# Fitting a helical minibinder to a Flavobacterium response regulator

How do you cover exposed aromatic rings when charged side chains and loop backbone lie right beside them? The rings favor nonpolar company, while their neighbors need polar partners to replace any water they lose. That is the problem facing a 90-residue, three-helix minibinder on this response regulator from Flavobacterium.

Target sequence: MQKKILLVDDDKDDRDFFIDAVGAVSDAIAITALESGITLLQDLDNGKIPMPDLIVLDINIPQFDGWMCLSELKKSLLYQHLPVIMYSTSSSLLTADKAKDAGAVCFFSKPFNYKEYKEIIKELYQHLEQGNLDELPKNSKYFF

Starting binder: SKERRIELKMLKKNKKYLKKLYKEVKSSPPSDPEEKEYIIENLEEMLDIIKELIEELESISDSDDSSDEEDEKLQNKYDRLSEIQKRLRQ

A model of the two together, with the target as the first chain:
């Protein structure tokens, strides 16, 4: 069964890195990539994007940042159950604690190399398939 | 190679973000001066390692060939970056 990841990141390079890493790891993952979360709930309501199994959400998005998007998702009775993993190139110490408190499953820093990116995606997919994403920070050196 | 081009793009992008973070930390009044200096020192080391990685990858970027020694040397630097990143998360 194909798993669906929704990626929200305004940076084209970061979207490409993620998509390339997913393609290198598995054919069983479908990705929808958005530049912004502003219309995300509307797009889910209208069926313009498929219902995801996981949302990967960049923190640093102009105008409507990842924290605002996460807050909107967690306020929605329809979508609060969707797992969200936050990611960022900025400081991970404050970000990981804030992500957990805001209702995200976990957090990872954008890696420095492509080999690590593929390892992150492989771990992500394994837990997504098993339905235990909440165990990622317990079993990984990449997720917090 | 495609993978090496991706790696080089990633390193250059990470360098840019770490430089921004370095500037922000230096200009911010932290609650603990020792913690601020600790963060700054680790960021400086990360930037030095990234500079070396970019130089090494650019020196071989037009070739698909890399030796086991070159791969190990690059991996050691990546391992060091990951180690520093982990320390900053504690």
């Amino acid at each position: 069964m194909q798993k669906k990841i929704l990626l929200v990141d305004d940076d084209k390079d970061d979207r490409d890195f993620f998509i390339d890493a997913v393609g290198a790891v598995s054919d069983a993952i479908a990705i929808t990539a958005l530049e912004s979360g502003i219309t995300l709930l509307q797009d889910l309501d209208n069926g313009k994007i498929p219902m995801p199994d996981l949302i990967v959400l960049d923190i640093n998005i102009p105008q409507f940042d990842g924290w605002m998007c996460l807050s909107e998702l967690k306020k929605s009775l329809l979508y609060q159950h969707l797992p969200v993993i936050m990611y960022s190139t900025s400081s991970s110490l404050l970000t990981a604690d804030k992500a957990k408190d805001a209702g995200a499953v976990c957090f990872f820093s954008k890696p420095f190399n492509y080999k690590e990116y593929k390892e992150i995606i492989k771990e992500l997919y394994q837990h997504l398939e098993q339905g235990n994403l909440d165990e990622l920070p317990k079993n990984s050196k990449y997720f917090f | 190679s495609k993978e090496r081009r991706i790696e080089l793009k990633m390193l250059k992008k990470n360098k840019k973000y770490l430089k921004k973070l370095y500037k922000e930390v230096k200009s911010s009044p932290p609650s603990d001066p020792e913690e601020k200096e600790y963060i700054i020192e680790n960021l400086e080391e990360m930037l030095d390692i990234i500079k070396e990685l970019i130089e090494e990858l650019e020196s071989i970027s037009d070739s698909d060939d890399s030796s086991d020694e070159e791969d190990e040397k690059l991996q050691n630097k990546y391992d060091r970056l990951s180690e520093i990143q982990k320390r900053l998360r504690q």

Every structure here, and every gain, loss or tie, is a computed estimate rather than a measurement. Each candidate is compared with the parent, the best design so far, and all mutations are in the binder.

## Helix 1 and the target's central loop

What do Lys9Arg and Met10Gln do? Both original residues touch target Phe17, and Met10 also reaches Pro111, Asn113, Tyr114 and Tyr117.

Result: Predicted affinity falls, and no reliable binding pose emerges. A polar amide may be a poor substitute for methionine among these rings.

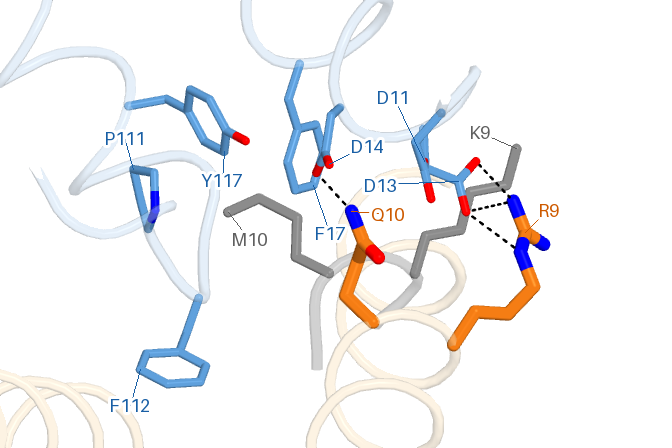
Met10Gln and Lys9Arg near target Phe17 and Tyr117, with old side chains gray, new ones orange and target residues blue. The close-ups each come from a single predicted structure, whose polar contacts are dashed; some don't hold up in repeat predictions, and the text doesn't count them.

How about Asn14Arg with Gln85Arg? Both positions flank target Phe112; Asn14 hydrogen-bonds to the target's Pro111 backbone, and Gln85 to its Ser109.

Result: Predicted affinity rises, giving a new parent. Arg14 keeps the backbone bond and adds a salt bridge to target Asp14, while Arg85 bonds to the target's Lys110 backbone. Arginine's reach probably helps, though the two mutations share the credit.

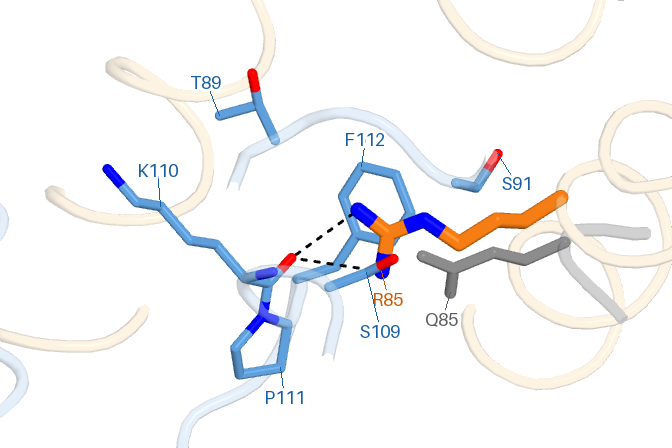
Gln85Arg beside target Ser109, Lys110 and Phe112.

What follows from Lys13Tyr and Ile50Leu? Lys13 pairs with target Asp11 and Asp13, and Ile50, in helix 2, rests against target Phe112.

Result: Predicted affinity falls sharply, with no dependable pose. Removing a positive charge from an acidic patch is a plausible cause, but Leu50 may contribute.

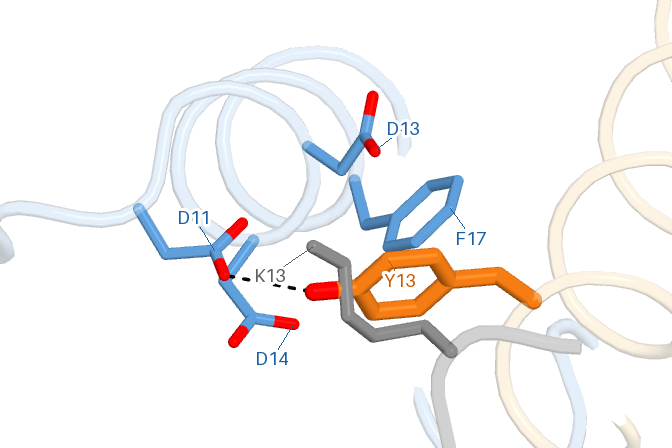
Lys13Tyr near target Asp11, Asp13 and Asp14.

What if Arg14Glu accompanies Arg89Ile? Arg14 bridges to target Asp14, while Arg89 touches target Ser91, Leu93 and Phe144.

Result: The pose shifts and predicted affinity falls. Glu14 bonds to target Ser90, and Ile89 loses Ser91. Placing an acid near the target's aspartates is likely unfavorable.

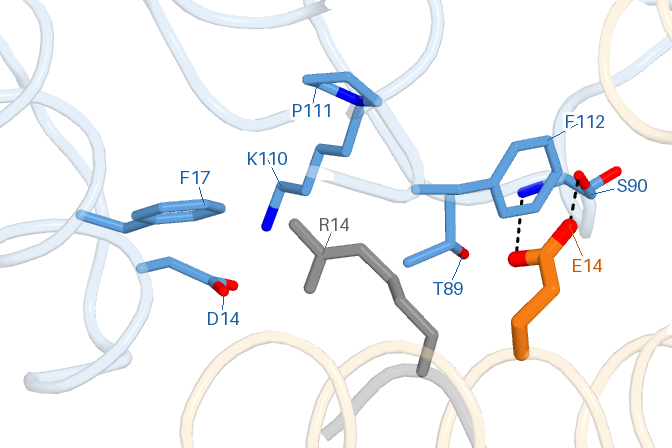
Arg14Glu near target Asp14, Ser90 and Phe112.

How do Glu3Met, Met46Leu, Arg85Met and Arg89Met fare? Glu3 pairs with target Lys118, Met46 touches target Phe112, and the arginines bond to the target backbone at Lys110 and Ser91.

Result: Predicted affinity falls as the binder repositions. The methionines pack but give up those polar bonds, and Leu46 loses Phe112. Nonpolar contact apparently fails to compensate.

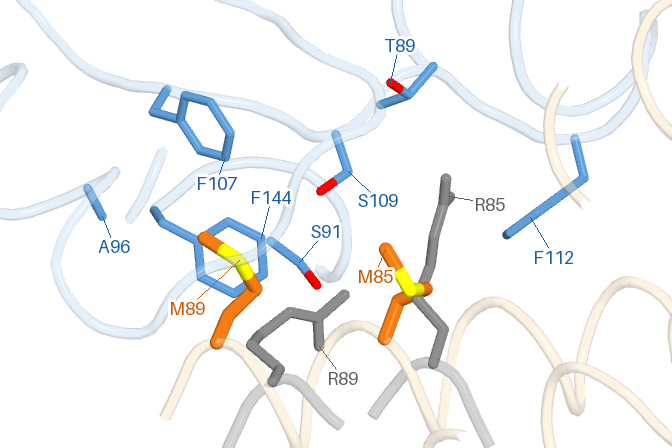
Arg89Met and Arg85Met near target Ser91, Phe112 and Phe144.

## The aromatic patch and its edges

What happens with Lys2Arg and Met10Ile? Lys2 has no steady partner, while Met10 lies among target Phe17, Pro111, Tyr114 and Tyr117.

Result: Predicted affinity rises, and both mutations carry forward. Arg2 forms a salt bridge with target Asp20, and Ile10 adds target Phe112 and Asn113 while leaving Pro111. The new charge pair, a better nonpolar fit or both could be responsible.

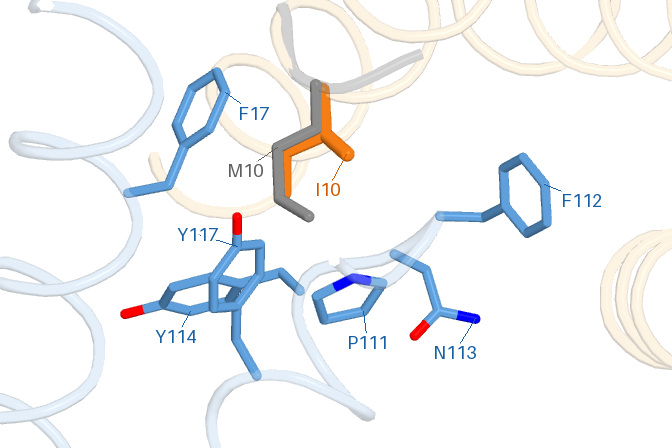
Met10Ile among target Phe17, Phe112, Tyr114 and Tyr117.

What comes of Glu3Lys and Arg89Val? Glu3 meets target Tyr114 and Lys118; Arg89 lies against target Ser91, Leu93 and Phe144.

Result: Predicted affinity falls. Lys3 loses steady contact, perhaps repelled by Lys118, while Val89 trades target Leu93 for Phe107.

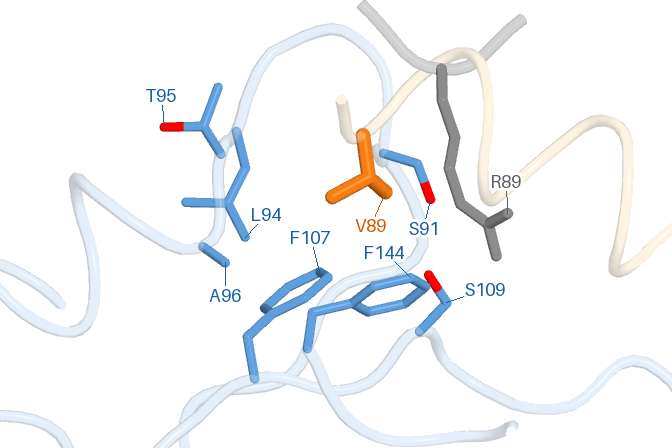
Arg89Val near target Ser91, Phe107 and Phe144.

What about Leu11Phe and Ile50Trp? Leu11 only grazes target Phe112, and Ile50 packs against it.

Result: Here predicted affinity falls. Phe11 reaches target Asn113 and Trp50 holds Phe112, but binder Ile10, Arg14 and Met46 all lose that ring. The added bulk seems to crowd them out.

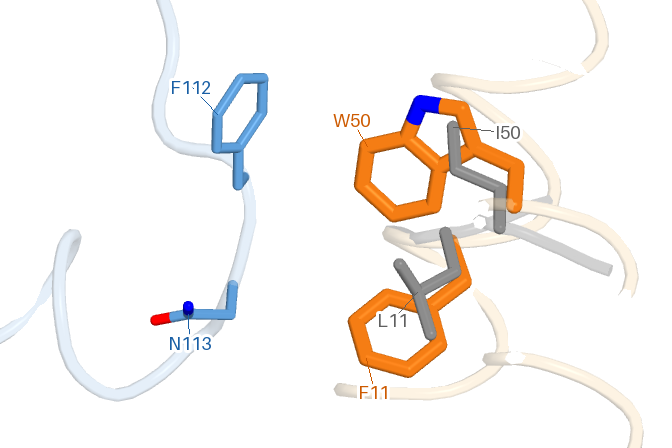
Leu11Phe and Ile50Trp beside target Phe112 and Asn113.

How does the set Glu3Asp, Arg14Ala, Arg85Tyr and Arg89Glu compare? Glu3 pairs with target Lys118. Arg14 and Arg85 bond to the target loop around Phe112, and Arg89 touches target Phe144.

Result: Predicted affinity falls. Asp3 keeps its salt bridge, but Ala14 retains only Phe112, Tyr85 swaps target Lys110 for Thr89, and Glu89 touches only Ser91. Losing so much positive charge may be costly.

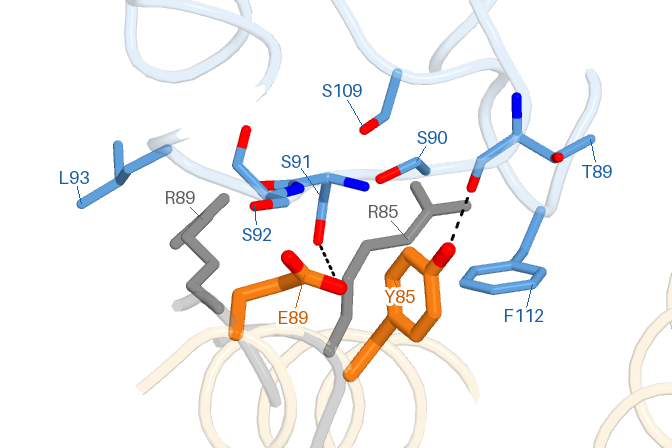
Arg85Tyr and Arg89Glu near target Thr89, Ser91 and Phe112.

What is the effect of Glu3Leu and Leu81Ala? Glu3 contacts target Tyr114 and Lys118, and Leu81 contacts target Phe112.

Result: Predicted affinity holds about level, so the parent stays. Leu3 keeps only Tyr114, and Ala81 loses contact. The lost interactions may be dispensable, or offset by a new bridge from binder Arg85 to target Glu116.

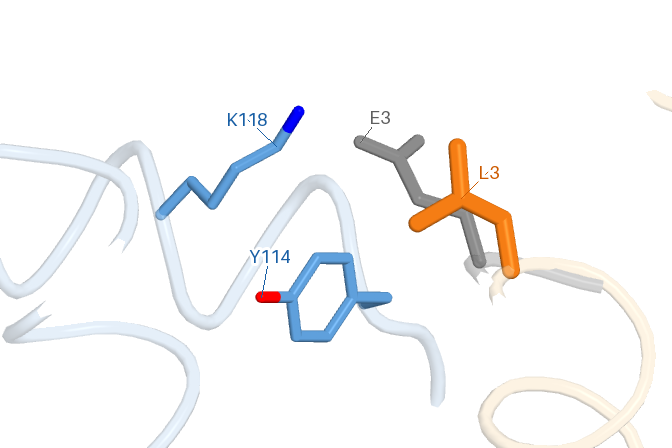
Glu3Leu beside target Tyr114 and Lys118.

What do Glu7Gln, Lys13Trp, Gln75Asn and Leu81Phe bring? Glu7 bonds to the target's Tyr114 backbone, and Lys13 pairs with its Asp11 and Asp13. Gln75 brushes target Lys115, and Leu81 touches Phe112.

Result: Predicted affinity falls. Gln7 keeps its bond, Phe81 stays on Phe112 and Asn75 loses contact. Trp13 lies against the aspartates without balancing their charge, a likely weakness shared with tyrosine.

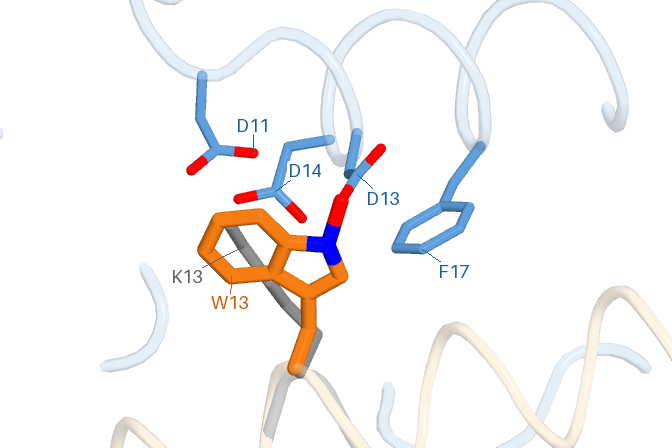
Lys13Trp near target Asp11 and Asp13.

## The two ends of the interface

How do Glu7Asp and Arg89Ala perform? Glu7 meets target Asn113 and the Tyr114 backbone; Arg89 spans target Ser91, Leu93 and Phe144.

Result: Predicted affinity rises, and this candidate becomes the parent. Asp7 preserves its contacts, Ala89 keeps only Phe144, and binder Arg85 bridges to target Glu116. Shorter side chains may let the binder settle better, though the contacts offer no clear explanation.

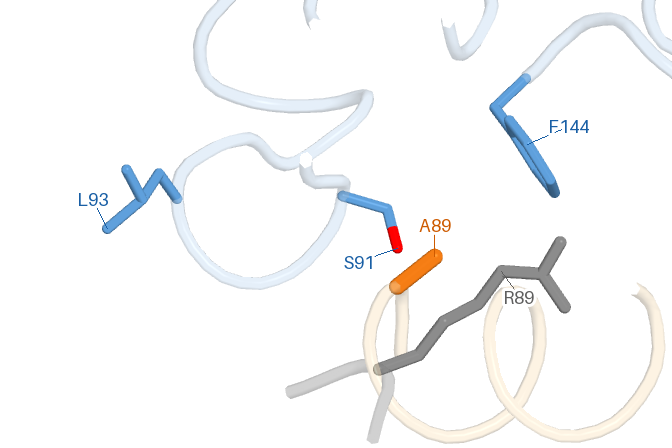
Arg89Ala near target Ser91, Leu93 and Phe144.

What about Glu3Tyr with Leu81Lys? Glu3 pairs with target Lys118, and Leu81 rests on target Phe112.

Result: Predicted affinity falls. Tyr3 hydrogen-bonds to Lys118 and Lys81 bridges to target Glu116, but binder Arg2 loses Asp20 and Arg85 loses Phe112. The new contacts may come at the expense of more useful ones.

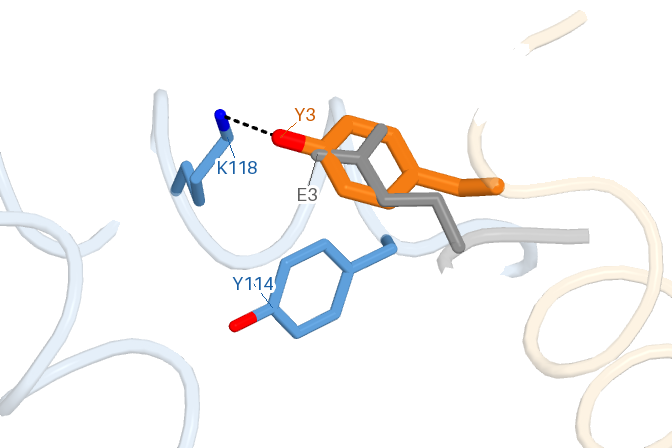
Glu3Tyr beside target Tyr114 and Lys118.

What happens under Glu3Trp and Arg14Asn? Glu3 touches target Tyr114 and Lys118, while Arg14's partners include target Asp14, Pro111 and Tyr117.

Result: Predicted affinity is essentially unchanged, and the parent remains. Trp3 has no steady contact, and Asn14 keeps Phe112 and the Pro111 backbone bond. Binder Tyr17 now bonds to target Asp11 and Asp14, possibly compensating for the missing arginine.

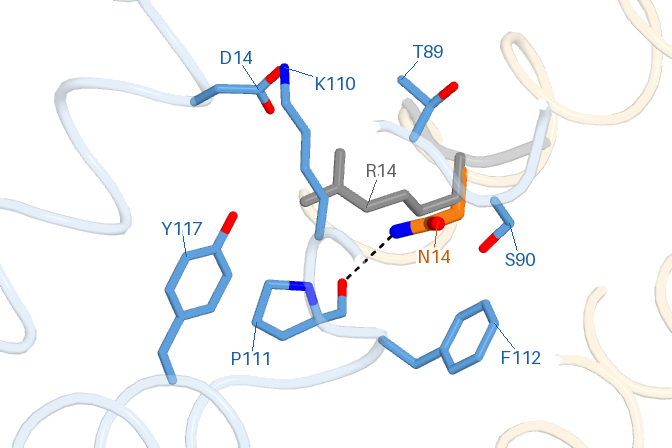
Arg14Asn near target Asp14, Pro111 and Phe112.

Where do Arg2Met and Ile50Arg lead? Arg2 pairs with target Asp20, and Ile50 lies against target Phe112.

Result: Predicted affinity falls steeply. Met2 loses the salt bridge, while Arg50 still touches Phe112. A charge in this nonpolar spot may add considerably to the cost.

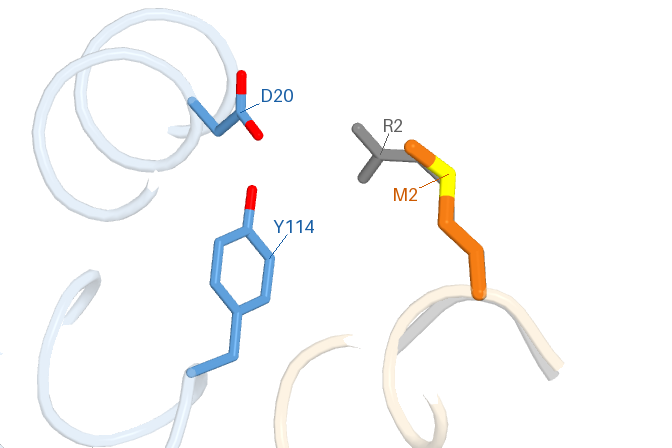
Arg2Met near target Asp20 and Tyr114.

What do Arg2Lys and Ile10Met do? Arg2 bridges to target Asp20, and Ile10 contacts target Phe17, Phe112, Asn113 and Tyr117.

Result: Restoring the starting residues makes predicted affinity fall. Met10 keeps the same partners, but Lys2 misses Asp20 and binder Arg14 loses its bond to Tyr117. This supports the Arg2 and Ile10 pair without separating their contributions.

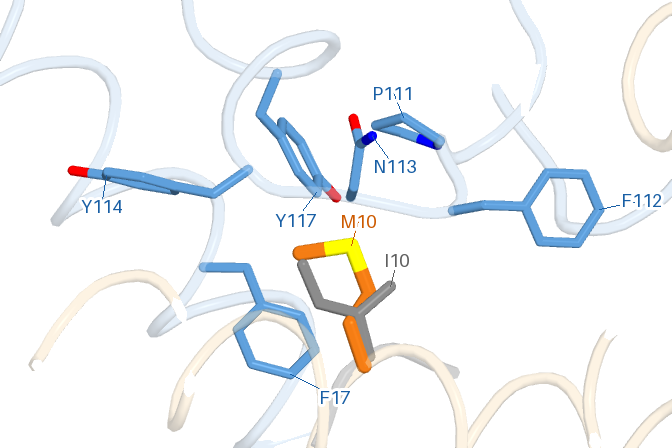
Ile10Met among target Phe17, Phe112 and Tyr117.

How do Lys9Arg, Lys19Arg, Ser27Lys and Ser82Leu fare? Lys9 touches target Phe17, and the others have no steady target contact.

Result: Predicted affinity rises, and all four are kept. Arg9 adds a salt bridge to target Asp13, Leu82 skims target Glu116 and Tyr142, and Arg19 and Lys27 stay clear. The bridge is the most visible explanation, and suggests that Met10Gln was the trouble in the first candidate.

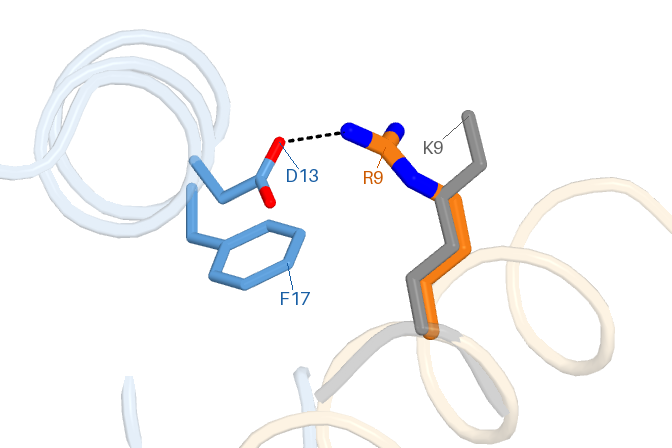
Lys9Arg beside target Asp13 and Phe17.

## What this target wants

That last candidate is the best overall, with a confidently modelled interface and predicted affinity far above the starting design's.

Final binder: SRERRIDLRILKKRKKYLRKLYKEVKKSPPSDPEEKEYIIENLEEMLDIIKELIEELESISDSDDSSDEEDEKLQNKYDRLLEIRKRLAQ

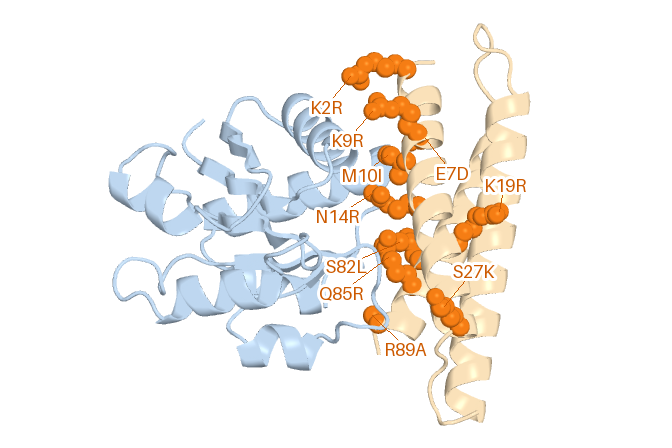
The final complex, with the target pale blue, the binder pale orange and side chains that differ from the start as orange spheres.

The predictions favor a nonpolar center bordered by positive charge, although no mutation was tried alone. Binder Ile10 fits among the target's aromatic rings, while Met46, Tyr78 and Leu81 help cover target Phe112. Along helix 1, Arg2, Arg9, Lys13 and Arg14 meet target Asp20, Asp13, Asp11 and Asp14.

The target's loop backbone is served by hydrogen-bonding side chains: Asp7, Arg85, and arginine or possibly asparagine at 14. Alanine suffices at 89, and position 3 tolerates some uncharged replacements.

The predictions argue against glutamine at 10, aromatics at 13, an acid at 14 and added bulk around target Phe112. Ile50 is best left alone, since every candidate that replaces it has lower predicted affinity.